Student: The target is a VRR-NUC domain-containing protein from Bacillota, possibly just one domain of it, and the binder is a 72-residue minibinder.

Target: MSKIAQEKTFENKIKRYITDQGGWVIKYFANRMTKAGVPDLLACINGVFVAIEVKAQNGKASELQLYNVEQIRKAGGIAIVLYPDQFGEFKQMVDKINGCMRYTFDEQKAFDREVRT

Starting binder: DDDDDEEFRRQARQVLDAAERGRRQGDPRGVANFLRQFYRLLAPPAQSDDPEDRRYARRMQRFVLDLYRRLT

Here is the predicted structure of the unmutated complex.
Amino acid sequence: MSKIAQEKTFENKIKRYITDQGGWVIKYFANRMTKAGVPDLLACINGVFVAIEVKAQNGKASELQLYNVEQIRKAGGIAIVLYPDQFGEFKQMVDKINGCMRYTFDEQKAFDREVRT
Amino acid sequence: DDDDDEEFRRQARQVLDAAERGRRQGDPRGVANFLRQFYRLLAPPAQSDDPEDRRYARRMQRFVLDLYRRLT
């Protein structure tokens, strides 16, 4: 399965889970805006803005993508880079949000993988 | 250009539908927060060196601002 197809399959799984848990989500897919590193999925879960950069298991977040993730966190939103092997942790995050528990900056950063280039 | 306009309308429809869903669910704070954060997220591309990227992002920002004002 190609990296693009793997990402799409994982993306659909994420969207379905968000919807099943009472949230709503849009996909940001403006081709011109991919250069700006805007996260793929933008959601509202129990009133909380959640942005998700979806990656295939061996994908890498760009510096611009990580910059945007950090800017969202600084603005009080939740933002993560999410790989398929982290889906369990993602579900726990959604549970905390729906339980009105705060999801901290440090907990968000646990998802991040550094870009070396 | 026609592809950019179609993409814009599709994105704007998604944003509108999502905001209306949030209103129907009785979450005006969530809707306001989502639109504010989405507007802010568009700021870097609204300052892009590429004039086409700037135009698209600024058009989307205007749409989001209008929606925010009407729904909140």
């Amino acid at each position: 399965m190609s990296k693009i197809a793997q990402e799409k399959t994982f993306e659909n799984k994420i969207k379905r889970y968000i919807t099943d848990q009472g949230g709503w989500v849009i996909k940001y897919f403006a081709n011109r805006m991919t250069k700006a590193g805007v996260p793929d999925l933008l959601a509202c879960i129990n009133g909380v803005f959640v942005a998700i950069e979806v990656k295939a298991q061996n994908g890498k977040a760009s510096e611009l993508q990580l910059y945007n993730v950090e800017q969202i966190r600084k603005a009080g939103g939740i933002a993560i880079v999410l790989y398929p092997d982290q889906f369990g942790e993602f579900k726990q995050m959604v549970d905390k949000i729906n339980g009105c528990m705060r999801y901290t900056f440090d907990e968000q950063k646990a998802f991040d993988r550094e870009v070396r280039t | 250009d026609d592809d950019d306009d179609e993409e814009f309308r599709r994105q704007a429809r998604q944003v509108l539908d999502a905001a209306e869903r949030g209103r129907r669910q009785g979450d005006p704070r969530g809707v306001a927060n989502f639109l504010r954060q989405f507007y802010r997220l568009l700021a870097p591309p609204a300052q892009s060196d590429d004039p086409e990227d700037r135009r698209y992002a600024r058009r989307m920002q205007r749409f989001v601002l209008d929606l925010y004002r009407r729904l909140t």

What is the site like?

Tutor: Target strands carrying W24, I26, Y28, L42 and F49 form a hydrophobic surface, bordered by helices bearing F29, Y67 and A75. Every structure and binding verdict here comes from computation, with nothing measured.

Student: Each mutant alters the incumbent, the best binder so far. In helix 2, F34 rests against target W24, I26, L42, A43 and F49, while P44 grazes target N68. Does F34V/P44F improve binding?

Tutor: No, predicted binding is far worse, with no reliable pose. Valine probably underfills the hydrophobic patch, though P44F may contribute.

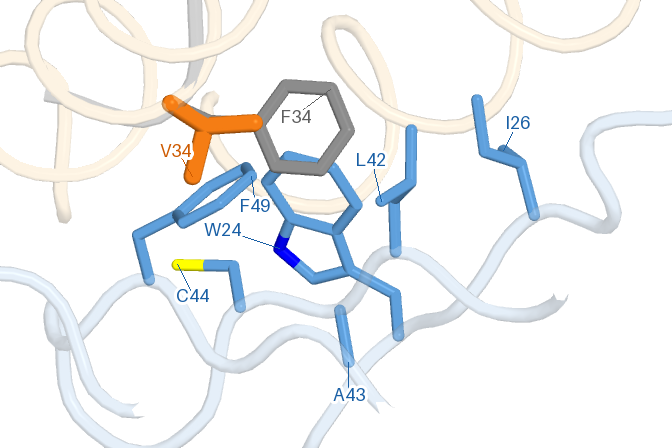
F34V overlaid on the incumbent's pose near target W24, I26 and F49, with the old side chain gray, the new orange and target residues blue. Throughout, dashed lines are the polar contacts of just the one model drawn; the text goes by what most predictions agree on, which may be fewer bonds.

Student: V15 in helix 1 skims target I26, and P45 in helix 2 meets target M33 and A36. Should V15I/P45E bind worse than the incumbent?

Tutor: Yes, far worse, and the prediction finds no convincing placement. Glutamate may suit proline's nonpolar neighbors poorly.

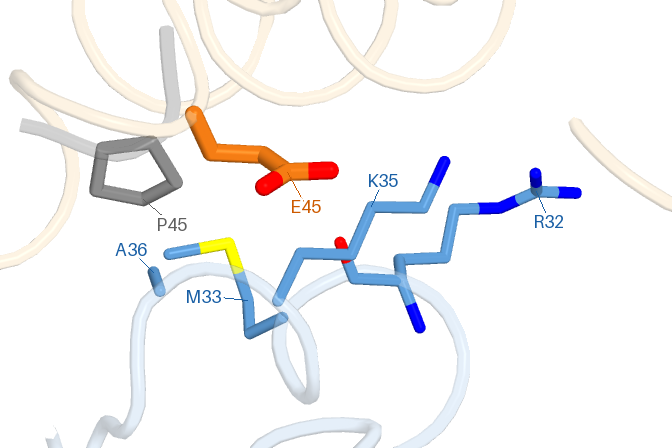
P45E near target M33 and A36.

Student: Q14 in helix 1 touches target I26 and hydrogen-bonds to the target's K27 backbone. In helix 3, Y56 contacts target A30 and M33; L65 has no steady partner. Does Q14E/Y56F/L65R weaken or strengthen association?

Tutor: It weakens it greatly in the prediction, leaving the pose uncertain. Two new charges and a lost hydroxyl arrive together, so the cause is unclear.

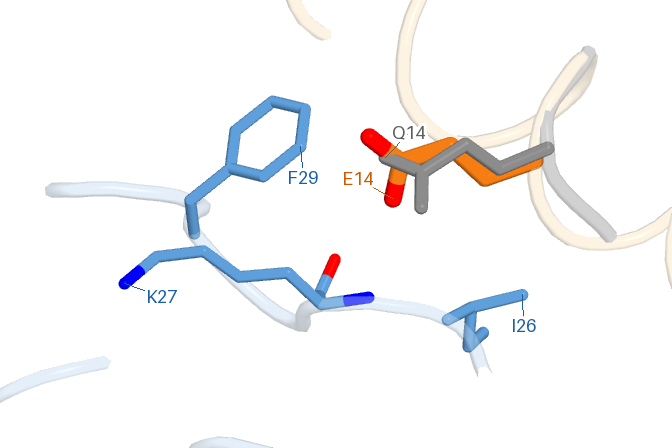
Q14E overlaid on the incumbent's pose near target I26, K27 and F29.

Student: Q37 in helix 2 contacts target F49 and hydrogen-bonds to the target's A75 backbone. D53 in helix 3 touches target R32 and forms a salt bridge with target K35. Does Q37R/D53E/Y56F retain, exceed or fall short of the incumbent's binding?

Tutor: It is predicted to fall far short, without a dependable pose. Longer side chains might misalign those polar contacts, but Y56F is also a suspect.

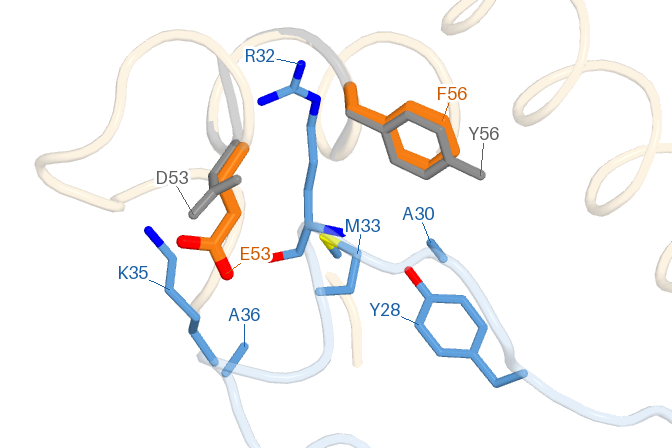
D53E and Y56F overlaid on the incumbent's pose near target A30, R32, M33 and K35.

Student: E52 in helix 3 lies against target R32, and V15 brushes target I26. Is V15M/E52A affinity-enhancing, affinity-reducing or neutral?

Tutor: Strongly affinity-reducing, as modelled, with no clear placement. Alanine removes an acid beside arginine, while methionine might crowd the binder's own helices.

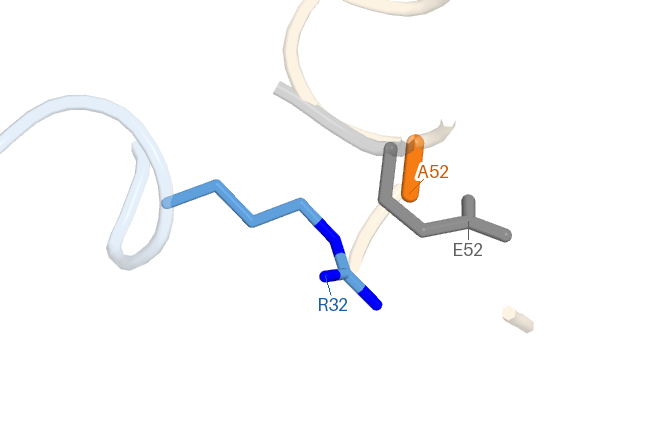
E52A overlaid on the incumbent's pose near target R32.

Student: Q14 and Q37 hydrogen-bond to target backbone, and Y56 leans on target A30 and M33. Is Q14E/Q37R/Y56F likely to strengthen binding?

Tutor: No, it is predicted to weaken it sharply, with no trustworthy pose. Y56F recurs in three setbacks, hinting that the hydroxyl matters, but it never appears alone.

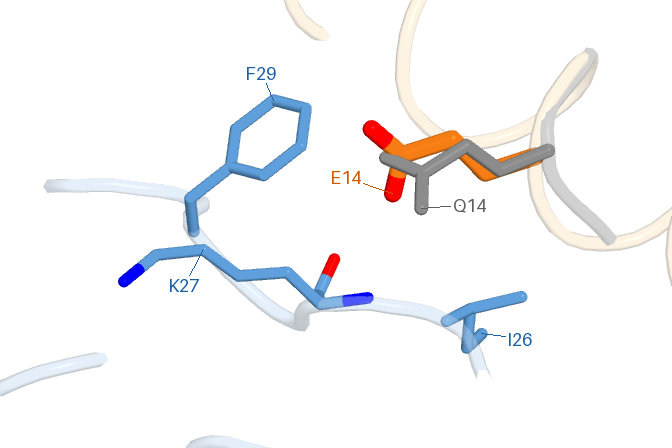
Q14E overlaid on the incumbent's pose near target I26, K27 and F29.

Student: F34 covers the hydrophobic patch, binder L42 in helix 2 meets target Y28, and A57 in helix 3 meets target M33. Does F34K/L42V/A57L improve binding?

Tutor: No, computed binding is much worse and the pose unresolved. Burying lysine's charge is probably costly, although the other mutations reshape contacts too.

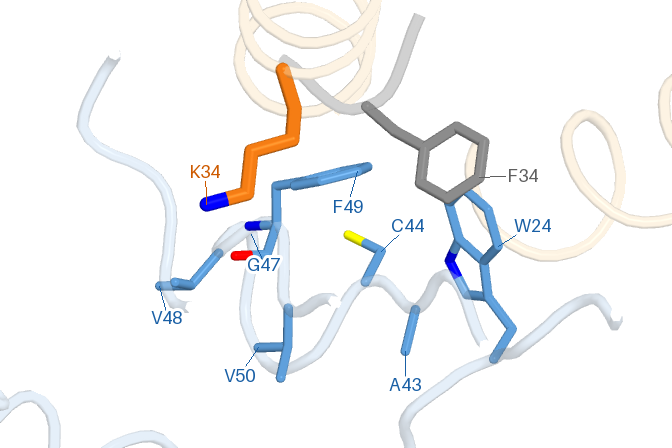
F34K overlaid on the incumbent's pose near target W24, A43 and F49.

Student: Loop residue D50 forms a salt bridge with target K35, E52 touches target R32, and F34 occupies the patch. Should we expect F34L/D50P/E52D to bind worse?

Tutor: Yes, far worse, with no credible placement predicted. Leucine is hydrophobic but lacks the flat ring, and proline cannot form that salt bridge. Either could matter.

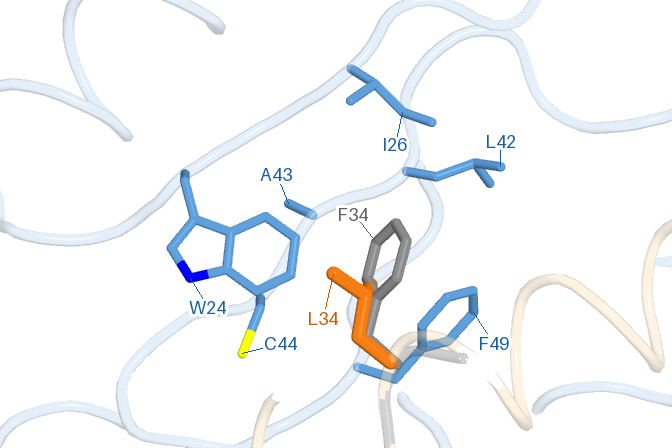
F34L overlaid on the incumbent's pose near target W24, I26 and F49.

Student: F38 in helix 2 sits against target Y28 and L42, with E52 at target R32 and Y56 at target A30 and M33. Does F38W/E52D/Y56L weaken or strengthen association?

Tutor: It weakens the modelled association severely, and no firm pose emerges. Tryptophan may be too bulky here, though its effect is not separable.

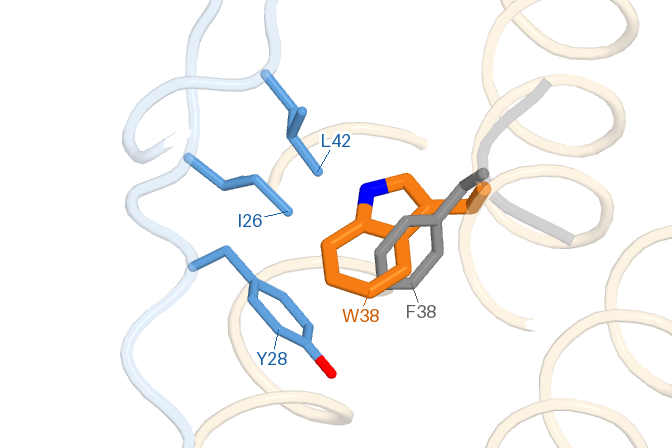
F38W overlaid on the incumbent's pose near target I26, Y28 and L42.

Student: D1 at the binder's tip has no lasting contact, R21 in helix 1 grazes target W24, and P44 grazes target N68. How does D1S/R21K/P44R compare with the incumbent?

Tutor: It far exceeds it in predicted binding and becomes the incumbent. K21 settles against target W24, R44 reaches target Y67, and binder E7 gains a hydrogen bond to target N31; S1 stays free. Long, positively charged side chains can lie along aromatic rings, and replacing proline may steady helix 2. The credit cannot be divided.

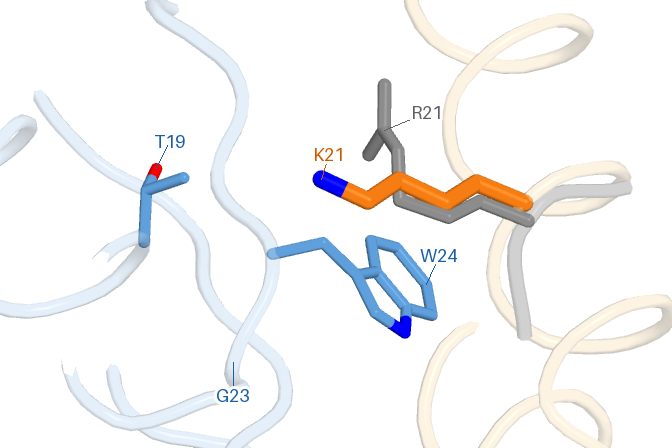
R21K near target T19, G23 and W24.

Student: In helix 1, R10 contacts target F29 and A19 just reaches target W24. How would you classify R10A/A19V?

Tutor: Affinity-enhancing in the prediction, so both mutations join the incumbent. A10 still touches target F29, V19 now presses on target W24, and binder Q14 trades target F29 for K27. Valine's extra bulk plausibly fills space beside the tryptophan, while arginine's length seems unnecessary at position 10.

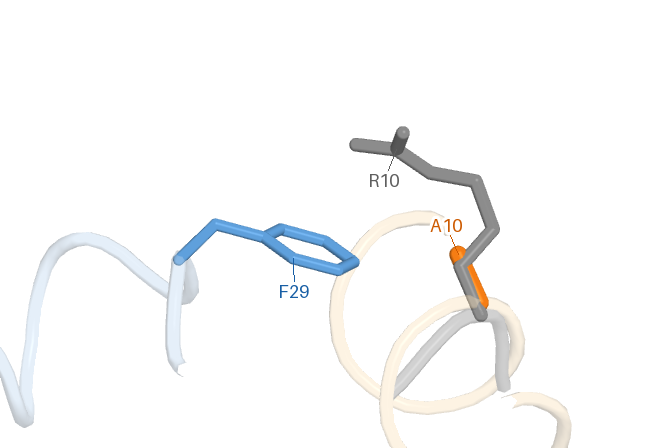
R10A near target F29.

Student: Loop residue D27 skims target C44 and G47, and F34 still covers the patch. Is D27G/F34Y likely to strengthen binding?

Tutor: No, it probably weakens it greatly; the computed pose is unreliable. Tyrosine may bury a hydroxyl without a partner, and glycine may loosen the loop.

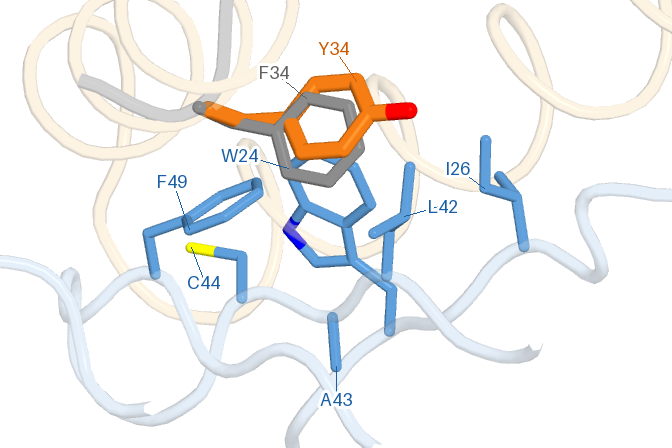
F34Y overlaid on the incumbent's pose near target W24, I26 and F49.

Student: Q14 contacts target I26 and K27, including the backbone hydrogen bond, while D53 forms salt bridges with target R32 and K35. Does Q14E/D53Q improve binding?

Tutor: Yes, predicted binding improves, and this is the new incumbent. E14 keeps those contacts, and Q53 moves to target T34. Binder E7 gains target F29 and A30, including a hydrogen bond to the latter's backbone, while binder D4 loses target R32 and binder L42 loses target M33. Glutamate may complement the nearby lysine, and those salt bridges appear dispensable. Q14E's earlier setbacks may therefore reflect its companions or the older background.

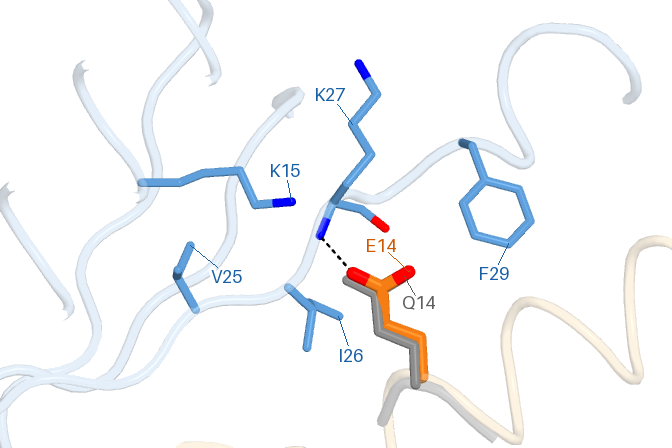
Q14E near target K15, I26 and K27.

Student: Y56 now touches target A30 and T34, and F34 keeps its hydrophobic partners. Should F34Y/Y56E bind worse than the incumbent?

Tutor: Yes, much worse by prediction, with no settled pose. Both F34Y mutants fare badly, consistent with an unwelcome hydroxyl, but this one also swaps the ring at 56 for a charge.

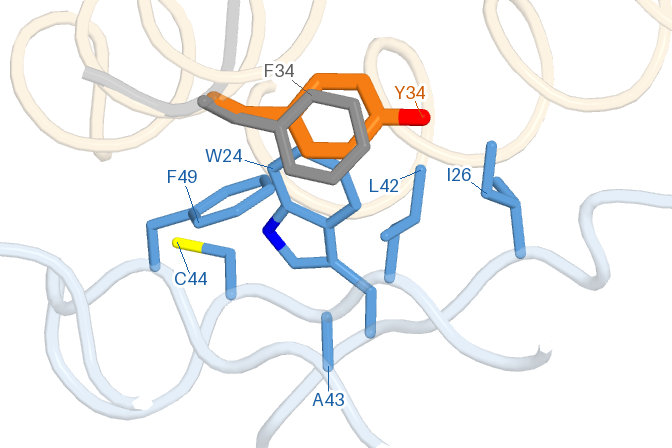
F34Y overlaid on the incumbent's pose near target W24, L42 and F49.

Student: F38 contacts target Y28 and L42, and R44 contacts target Y67. Does F38Y/R44N weaken or strengthen association?

Tutor: It greatly weakens predicted association. Y38 keeps its neighbors, but N44 only brushes target Y67 and N68. Binder E7 and E14 lose their hydrogen bonds to target backbone, while binder D4 and E52 gain salt bridges to target R32. Asparagine may be too short, or the added hydroxyl may shift the binder.

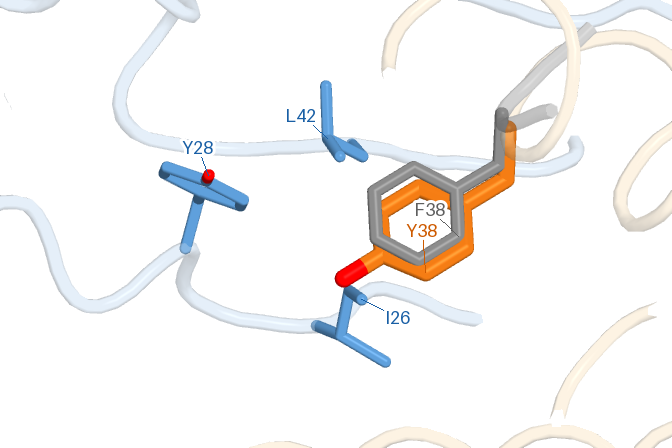
F38Y near target I26, Y28 and L42.

Student: E7 in helix 1 touches target F29 and A30 and hydrogen-bonds to the latter's backbone; R44 lies on target Y67. Does E7L/R44M retain, exceed or fall short of the incumbent's binding?

Tutor: It roughly retains it in the prediction, so the incumbent stays. L7 loses the hydrogen bond but contacts target F29 and T34, and M44 meets target L64 and Y67. Nonpolar contact may offset the loss, and length may matter more than charge at 44.

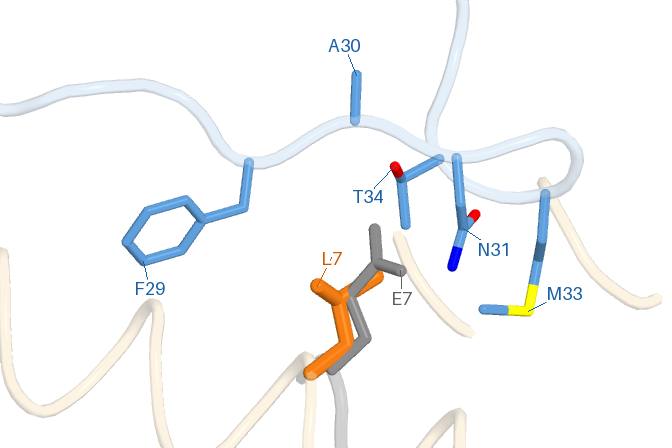
E7L near target F29, A30 and T34.

Student: A10 touches target F29, Q25 in helix 1 skims target G22 and W24, and R40 in helix 2 rests on target A75. How would you classify A10Y/Q25T/R40H?

Tutor: Heavily affinity-reducing, as computed. Y10 and H40 keep their partners, while T25 has none. Binder E7 and E14 lose their hydrogen bonds to target backbone, and E14 leaves target I26. A rigid ring at 10 may displace helix 1 where alanine and flexible arginine fit, though it is not isolated.

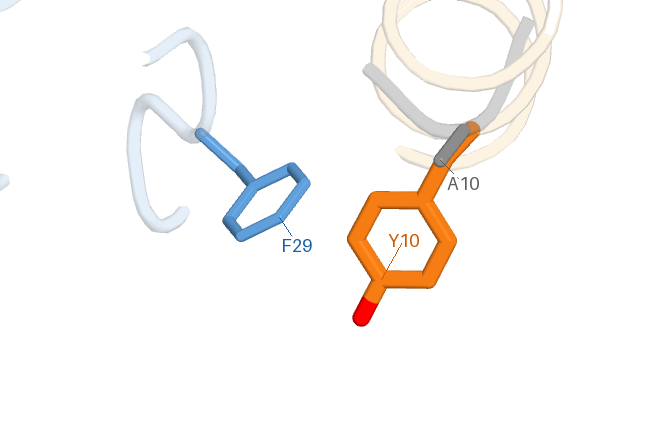
A10Y near target F29.

Student: D4 in helix 1 now lacks a steady partner, and F38 sits against target Y28 and L42. Is D4V/F38K likely to strengthen binding?

Tutor: No, binding is expected to be far weaker, with no dependable placement. Replacing a ring with a charged side chain in hydrophobic surroundings is the likelier cause.

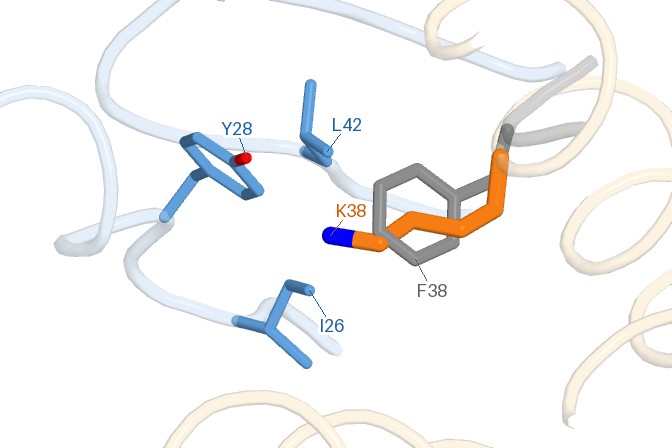
F38K overlaid on the incumbent's pose near target I26, Y28 and L42.

Student: Q25 skims target G22 and W24, G30 in helix 2 grazes target W24, C44 and G47, and Y56 contacts target A30 and T34. Does Q25M/G30M/Y56D improve binding?

Tutor: No, predicted binding is worse. M25 brushes target G22 and G23, M30 meets target N46 and G47, and D56 forms a salt bridge with target R32, as does binder D4. Meanwhile binder K21 leaves target W24, and binder E7 loses target F29 and its backbone hydrogen bond. The new contacts apparently do not repay those losses.

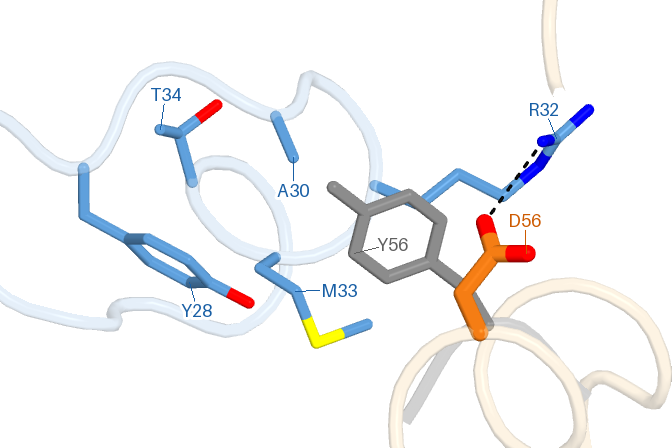
Y56D near target A30, R32 and T34.

Student: Which design is best overall?

Tutor: The incumbent carrying D1S/R10A/Q14E/A19V/R21K/P44R/D53Q, which has a confidently modelled interface and is predicted to bind far better than the start.

Final binder: SDDDDEEFRAQAREVLDAVEKGRRQGDPRGVANFLRQFYRLLARPAQSDDPEQRRYARRMQRFVLDLYRRLT

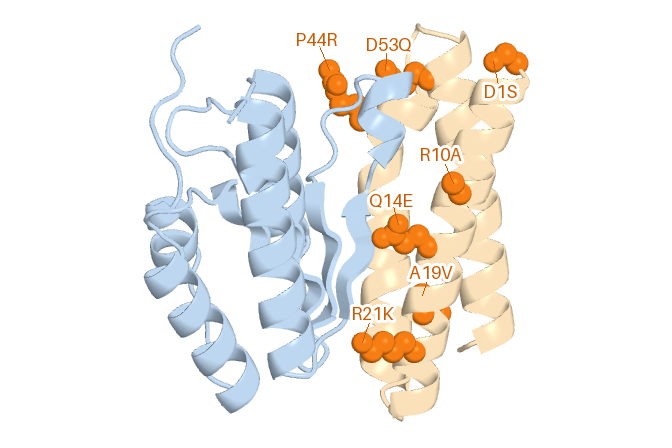
The final complex, with the target pale blue, the binder pale orange and side chains differing from the start as orange spheres.

Student: What does this target want from a binder?

Tutor: The predictions favor a hydrophobic center on helix 2: F34 against target W24, I26 and F49, F38 against target Y28 and L42, and L41 against target V38, P39 and I72. Around it, binder E7, Q11, E14, N33 and Q37 hydrogen-bond to target backbone.

At the edges, they favor binder A18, V19 and K21 around target W24, a small residue at 10 beside target F29, and a long arginine or methionine at 44 reaching target Y67. Neutral Q53 and aromatic Y56 suit the region around target T34.

They disfavor replacing either central phenylalanine, even with tyrosine, removing Y56, or trading packing and backbone hydrogen bonds for salt bridges to target R32. Because every mutant combines mutations, these preferences remain inferences.